# Designing a Helical Binder for a Loop-Rich, Charged Enzyme Surface

The target is a putative N-acetylmannosamine-6-phosphate 2-epimerase, an enzyme of bacterial amino sugar metabolism. The site considered here is a difficult mixture. Greasy and aromatic side chains sit among acids and bases, and much of the surface is loop, where exposed backbone can also form hydrogen bonds. A binder must therefore bury nonpolar surface without leaving charged or polar groups unsatisfied.

The binder is a 79-residue minibinder built from three helices. Its structures are models, and every effect on binding described below comes from a computed interface score, not from an experiment.

Target sequence: MSTLEQIRKRLIVSCQALPDEPLHDSYIMSKMALAAAQGGASGIRANTVKDIKAIKNEVDLPIIGIIKKDYPGSNVFITPTLSEVDELFQEQVDIIAFDATKQDRPDGKNFLEFFTEVREKYPHQLFMADVSTLEEGIAAEKAGVDIVAPTLTGYTPYSEGTIPLNLLEQLVKHVSIPVIAEGNFDTPEKVKQALHLGAHAVVVGSAITRPQLITKKFNEAIKQEVIK

Starting binder sequence: SMSHERKFARAQLLVEGRELIEEAERQGIDDPEMFAELKRFLEEIRNATSLREAERVFDAFLRFYRRALREHERRQALR

Structure prediction before any mutation:
Amino acid sequence: MSTLEQIRKRLIVSCQALPDEPLHDSYIMSKMALAAAQGGASGIRANTVKDIKAIKNEVDLPIIGIIKKDYPGSNVFITPTLSEVDELFQEQVDIIAFDATKQDRPDGKNFLEFFTEVREKYPHQLFMADVSTLEEGIAAEKAGVDIVAPTLTGYTPYSEGTIPLNLLEQLVKHVSIPVIAEGNFDTPEKVKQALHLGAHAVVVGSAITRPQLITKKFNEAIKQEVIK
Amino acid sequence: SMSHERKFARAQLLVEGRELIEEAERQGIDDPEMFAELKRFLEEIRNATSLREAERVFDAFLRFYRRALREHERRQALR
């Protein structure tokens, strides 16, 4: 069964923590992935080779790999260069995801120049384009990317005000490759809506994997009741 | 200055806030003062210089939003 068939109409859990968060640790991310698998997840999205190695030791699920890295003068930070693609490929992840926006990259390349080089080097690897607009999704499909996701909606200056569910709908209507719903699809209702619109799969991160954010929601509800 | 990862997390708060505004509009709420105040919260989030500041302002946005929704529901129940 192909990777795309394994995740079809299923949940992918994004297991990530910010560097200054208490759960920022590869062992913890591997246990988060195991818990997600026990909850019925059919795939994991993960950041860094170190986390991916730890997760692969705990679960036998498809992995979407990224490497987040800041470069001076660039707003592209998700798998920004061929160097990050090389590291992920060597780790043998099932899908490599990257920023496929029109924003400037650290090497002065646009997305098409970047991906042309990537595809020439790795002709059989599955790639996922994290985009912020319909035009970026169409361009990614035309360039030969395998999967598109509205992940970066609202991050790029020119996509401010765009709602991820609306971009998802437009992507599904206008591209023929799989569209994965990622980026603020963070309630069961939004997950159902994404699948109804034709998403191939849905990725959920913080709503599952950041208990400090979940705790805050409960504390805010208590504060509202106490202040009454 | 924030890292790009933190700027992305701030952008996700702005997206969530805008989704809530659009939901209120879909429910037919006609309260220009409420929407003006919600938009002021989003501008403050957009201008936040740290993710913690952005999160604090977003919590205030949610408290105001929920109070405004309860007020709207009370008015509808009195019809």

In the starting model, helix 1 of the binder supplied most of the contacts. Its first turns met target residues Leu18, Asp20, Lys68, Asp70, Phe77 and Tyr155, and its later turns met Ile163, Pro164, Asn184 and Lys190. Helix 2 added a salt bridge from Arg46 to target Glu160, while helix 3 lay near target Lys216, Glu220 and Gln224.

## Trial 1: Asp59→Ser

This change was on binder helix 3, at the edge of the interface. Predicted affinity for the Asp59→Ser variant stayed about the same, so the running best was unchanged. Asp59 had formed a salt bridge with target Lys216 but also sat near the like charge of Glu220. Ser59 kept a hydrogen bond to Lys216. Losing an attraction and a repulsion together may have roughly balanced out.

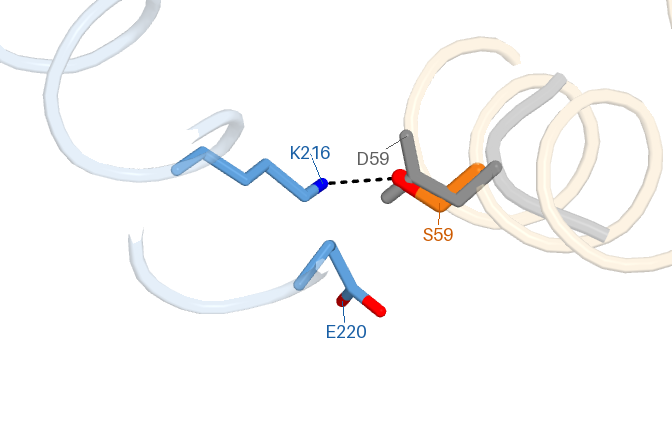
Close-up of Asp59→Ser, with the old side chain gray, the new one orange, and target residues Lys216 and Glu220 blue. Throughout, dashed lines are the polar contacts of just the one model drawn; the description keeps to bonds found in a majority of the models.

## Trial 2: Gln12→Lys and Val15→Met

Both changes fell in the middle of binder helix 1. Modelled in complex with the target, the double variant was seemingly a much weaker binder, and it was set aside. The backbone of Gln12 had hydrogen-bonded to target Asn184, whereas Lys12 had no lasting contact. Met15 still touched Pro164 and Asn184 and reached Thr153 and Gly154 as well. The lost contact at position 12 may have contributed, but the pair was not separated.

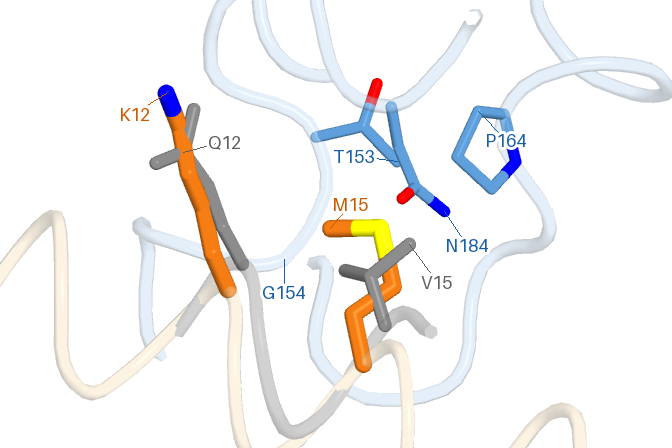
Close-up of Val15→Met and Gln12→Lys beside target residues Thr153, Gly154, Pro164 and Asn184.

## Trial 3: Glu22→Phe and Asp59→Gln

Here one change was near the end of binder helix 1 and the other on helix 3. The double variant was predicted to keep its affinity, and the running best stood. Glu22 had rested against target Ile163, but Phe22 found no lasting contact. Gln59 kept only marginal contact with Lys216 and Glu220. Both original contacts lay at the margins, which may be why the pair cost so little.

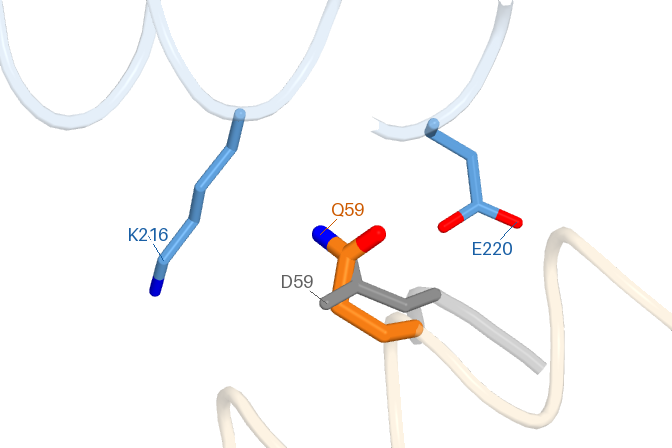
Close-up of Asp59→Gln beside target residues Lys216 and Glu220.

## Trial 4: His4→Gln

Position 4 opens binder helix 1, in a polar pocket of the target. The His4→Gln change was computed to be roughly affinity-neutral and was not carried forward. His4 had touched Asp70, Asn75 and Phe77, with side-chain hydrogen bonds to Asn75, Tyr155 and the backbone of Ser74. Gln4 kept all of these except the bond to Ser74. The binder's own backbone still bonded to Asp70. A polar replacement that preserved most of the network would be expected to change little.

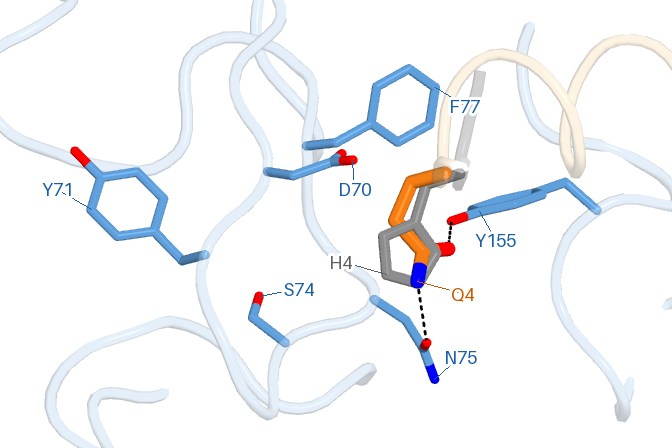
Close-up of His4→Gln beside target residues Asp70, Tyr71, Ser74, Asn75, Phe77 and Tyr155.

## Trial 5: Ser3→Arg

Ser3 lies in the loop just before binder helix 1. Predicted affinity for the Ser3→Arg variant went down sharply, and the running best was kept. Ser3 had made only slight contact with target Asp70, and the model could not place Arg3 with any certainty. Opposite charges might have suggested a benefit, so the contacts do not explain this loss.

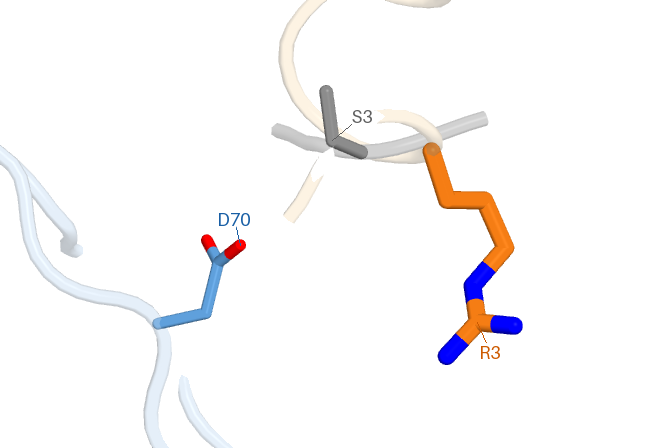
Close-up of Ser3→Arg beside target residue Asp70.

## Trial 6: Glu5→Met and Glu19→Pro

These two changes sat far apart on binder helix 1. Modelled with the target, the double variant was seemingly a far weaker binder, and neither change was retained. Glu5 had paired with target Lys68 and touched Leu18, while Glu19 had paired with Lys190 and touched Ile163. Neither new side chain could be placed reliably. Both replacements removed a negative charge, and proline is poorly suited to the middle of a helix. Either change could have done the damage.

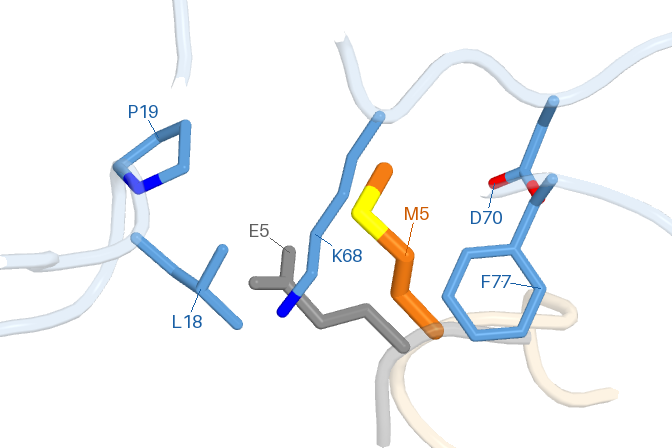
Close-up of Glu5→Met beside target residues Leu18, Pro19, Lys68, Asp70 and Phe77.

## Trial 7: Glu5→Thr and Arg18→Asn

Position 5 was changed again, this time together with position 18 on the same helix. The double variant was predicted to lose affinity, so the running best remained. Thr5 still touched target Leu18 but gave up the salt bridge with Lys68. Asn18 kept only faint contact with Gly161 and Ile163, which Arg18 had covered more fully. Loss of charge at one position and of size at the other both fit the result, but their shares are unknown.

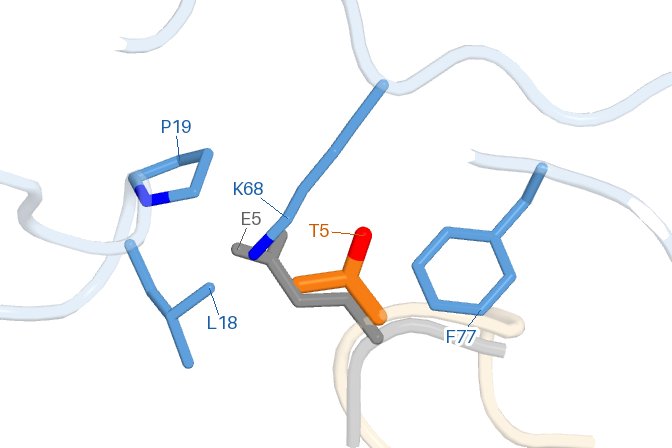
Close-up of Glu5→Thr beside target residues Leu18, Pro19, Lys68 and Phe77.

## Trial 8: Arg6→Gln and Asp59→Ala

This trial joined a change on binder helix 1 to another at position 59 on helix 3. By computation the pair was affinity-reducing, and it was not adopted. Arg6 had formed a salt bridge with target Asp20, which Gln6 only grazed. Ala59 gave up the salt bridge with Lys216. The model therefore lost two charge pairings at once, and this trial cannot say which mattered more.

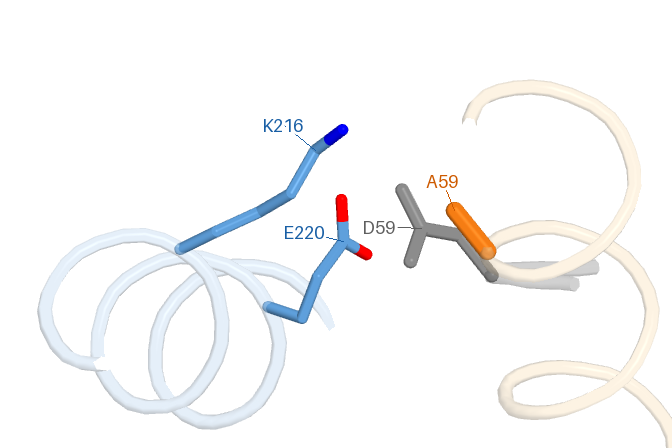
Close-up of Asp59→Ala beside target residues Lys216 and Glu220.

## Trial 9: Phe8→Ile

Phe8 sits on the face of binder helix 1 that meets the target's greasy patch. Predicted affinity for the Phe8→Ile variant fell heavily, and Phe8 stayed in the running best. Its ring had lain against target Phe77, Thr151, Leu152 and Tyr155, while the position of Ile8 was uncertain in the model. Isoleucine is also nonpolar, but it is smaller and has no aromatic ring to set against Phe77 and Tyr155, a likely reason for the loss.

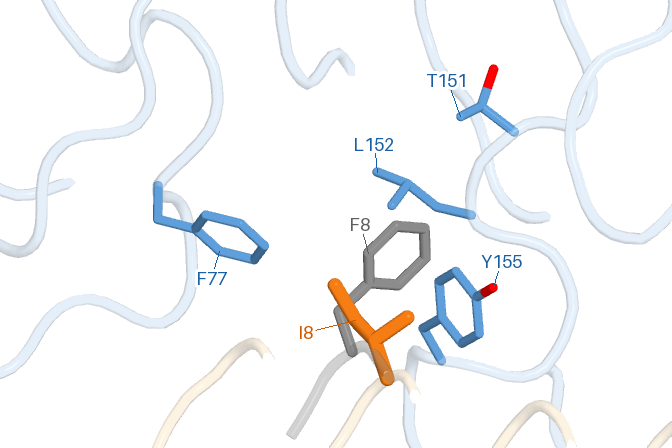
Close-up of Phe8→Ile beside target residues Phe77, Thr151, Leu152 and Tyr155.

## Trial 10: Asp59→Glu and Arg63→Tyr

Both changes were on binder helix 3, one turn apart. Modelled in complex, the double variant was seemingly little different as a binder, and the running best did not change. Glu59 kept the salt bridge with target Lys216. Tyr63 lost Arg63's salt bridge with Glu220 but touched Gln224, to which its backbone also hydrogen-bonded. The new contacts may have made up for the lost one.

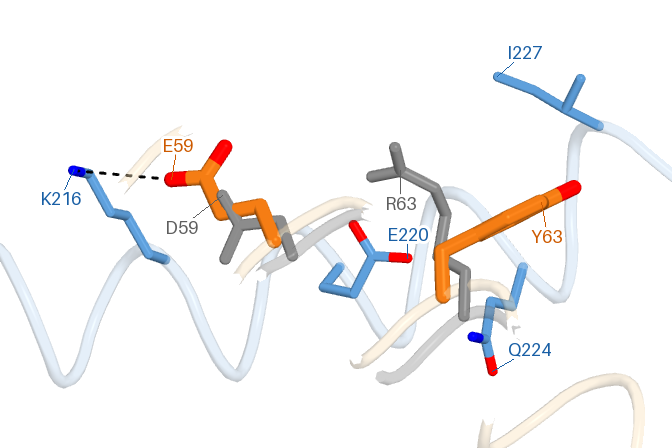
Close-up of Asp59→Glu and Arg63→Tyr beside target residues Lys216, Glu220, Gln224 and Ile227.

## Trial 11: His4→Asn and Arg70→Asp

Position 4 was revisited, together with a change near the end of binder helix 3. The double variant was predicted to gain affinity, and both changes were carried forward. Asn4 kept the backbone bond to target Asp70 and the side-chain bond to the backbone of Ser74. Its side chain also bonded to Asp70 and Tyr155, though no longer to Asn75. Position 70 made only slight contact with Gln224 before and after. The new bond to Asp70 is a plausible source of the gain, but Arg70→Asp was never tested apart from it.

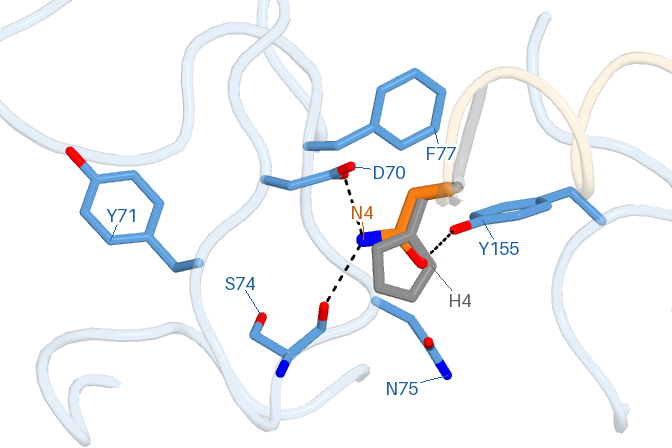
Close-up of His4→Asn beside target residues Asp70, Tyr71, Ser74, Asn75, Phe77 and Tyr155.

## Trial 12: Val15→Asn

Now starting from the design with Asn4 and Asp70, this trial changed the middle of binder helix 1. The Val15→Asn change was computed to be affinity-enhancing, and it joined the running best. Val15 had touched target Pro164 and Asn184. Asn15 kept both contacts and added side-chain hydrogen bonds to Asn184 and to the backbone of Thr153. In the same model, Arg18 let go of Ile163 and formed a salt bridge with Glu160. A polar side chain probably suits this spot because polar partners lie within reach.

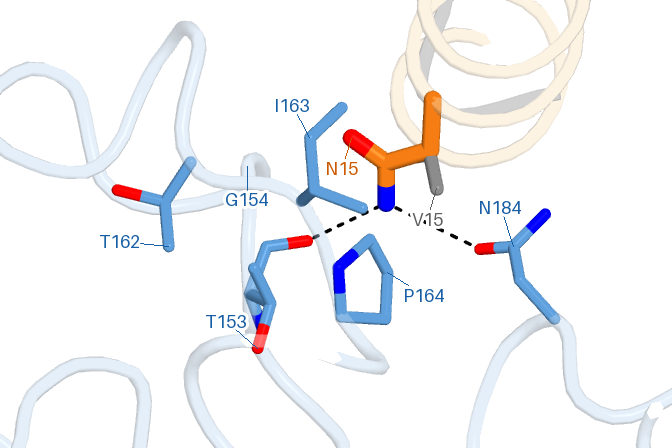
Close-up of Val15→Asn beside target residues Thr153, Gly154, Thr162, Ile163, Pro164 and Asn184.

## Trial 13: Ser3→Thr and Arg67→Thr

One change was in the loop before binder helix 1, the other on helix 3. Predicted affinity for this double variant stayed about the same, and the running best was retained. Thr3, like Ser3, made only slight contact with target Asp70. Arg67 had just reached Gln224 and Ile227, and Thr67 made no lasting contact. With so little contact to lose, a small effect is unsurprising.

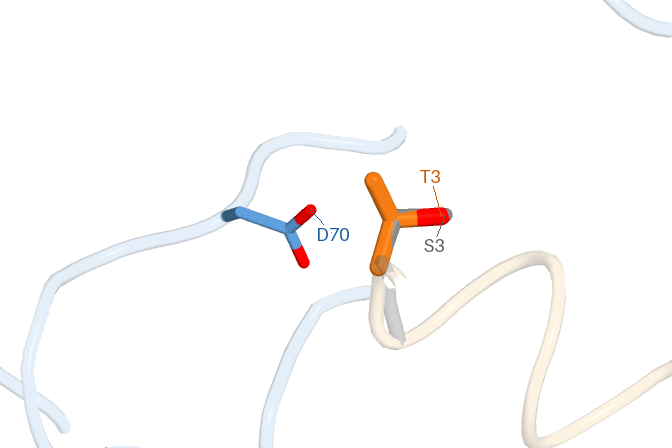
Close-up of Ser3→Thr beside target residue Asp70.

## Trial 14: Asp59→His

Position 59 on binder helix 3 was changed once more, this time alone. Modelled with the target, the Asp59→His variant was seemingly about as good a binder, and Asp59 stayed. His59 still touched target Lys216 but lost the salt bridge. It also removed the negative charge near Glu220, which may have offset that loss.

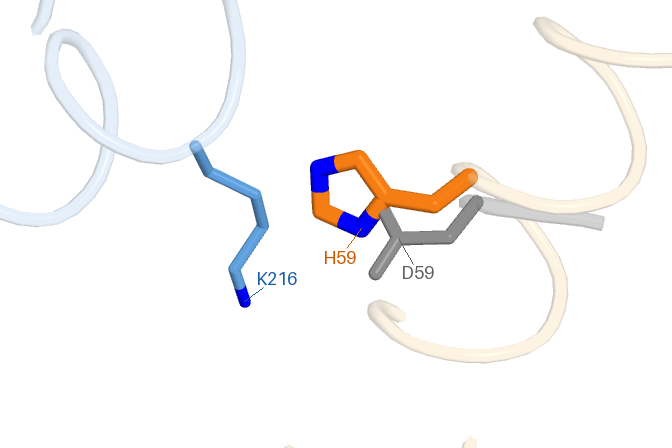
Close-up of Asp59→His beside target residue Lys216.

## Trial 15: Ala9→Tyr

Ala9, on binder helix 1, had made no lasting contact with the target. The Ala9→Tyr variant was predicted to keep its affinity, and it did not replace the running best. Tyr9 reached target Leu18, and Glu5 now touched Phe77. The contacts do not show why this extra surface brought no clear benefit.

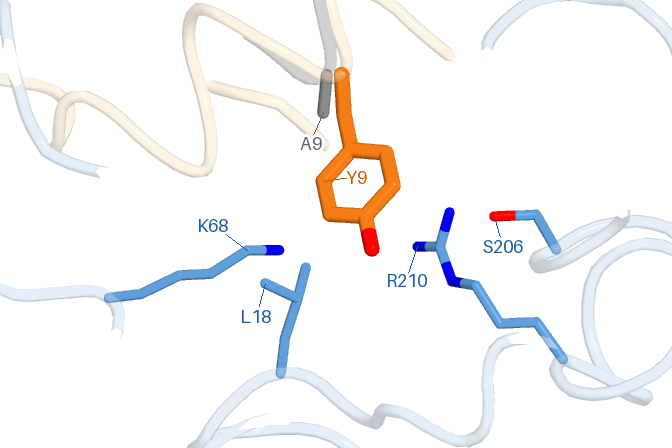
Close-up of Ala9→Tyr beside target residues Leu18, Lys68, Ser206 and Arg210.

## Trial 16: Asn4→Val

This change replaced the Asn4 carried forward earlier with a nonpolar side chain. By computation it was strongly affinity-reducing, and Asn4 remained. Val4 still touched target Asp70, Asn75 and Phe77, but every hydrogen bond at the position was gone, including the one from the binder's backbone to Asp70. Valine's side chain cannot hydrogen-bond, which probably leaves polar groups here unsatisfied.

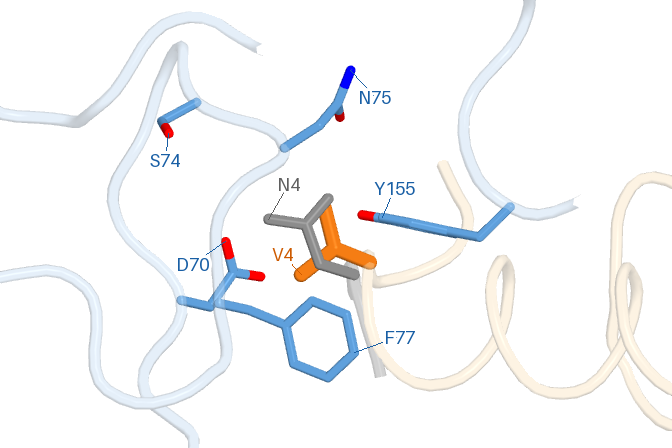
Close-up of Asn4→Val beside target residues Asp70, Ser74, Asn75, Phe77 and Tyr155.

## Trial 17: Ser3→Thr and Ala9→Tyr

Two changes seen earlier were combined at the start of the binder. Predicted affinity for the double variant was about the same, so the running best stood. Thr3 again made slight contact with target Asp70, and Tyr9 again touched Leu18. Together they seemed as neutral as their contacts were modest.

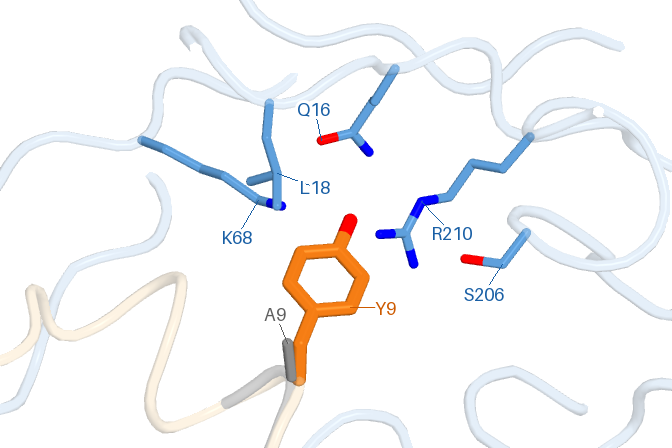
Close-up of Ala9→Tyr beside target residues Gln16, Leu18, Lys68, Ser206 and Arg210.

## The best design

The best design overall was the one reached with Val15→Asn. It differs from the start by His4→Asn, Val15→Asn and Arg70→Asp, and it is predicted to bind better than the starting design.

Final binder sequence: SMSNERKFARAQLLNEGRELIEEAERQGIDDPEMFAELKRFLEEIRNATSLREAERVFDAFLRFYRRALDEHERRQALR

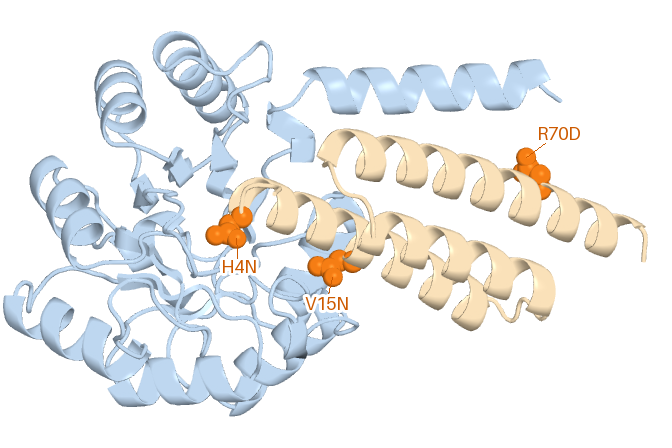
The whole final complex, with the target pale blue, the binder pale orange, and the side chains that differ from the start shown as orange spheres.

## What this target wants from a binder

The predictions favor a first helix that combines one aromatic anchor with well-placed polar and charged groups. Position 8 favors Phe against target Phe77, Leu152 and Tyr155; the smaller Ile was much worse. Position 4 favors a side chain that can hydrogen-bond near Asp70, Ser74 and Tyr155. Gln was about as good as His, and Val was far worse than Asn. Position 15 favors Asn, which can reach Asn184 and the backbone of Thr153.

Charge matters too, though with less certainty. Keeping Glu5 opposite Lys68, Arg6 opposite Asp20 and Glu19 opposite Lys190 is sensible, but each was replaced only alongside another change. The same doubt covers Gln12 and Arg18, and the benefit of Asp70.

Helix 3 looks more forgiving. At position 59, Ser and His each did about as well as Asp, so the salt bridge with Lys216 seems dispensable. In the loop, position 3 tolerated Thr but not Arg.

The predictions advise against a purely nonpolar side chain at position 4, a smaller replacement for Phe8, and Arg at position 3. Proline within helix 1 is also a poor bet on general grounds. Added contact alone is no guarantee: Tyr9 touched more of the target without a clear predicted gain.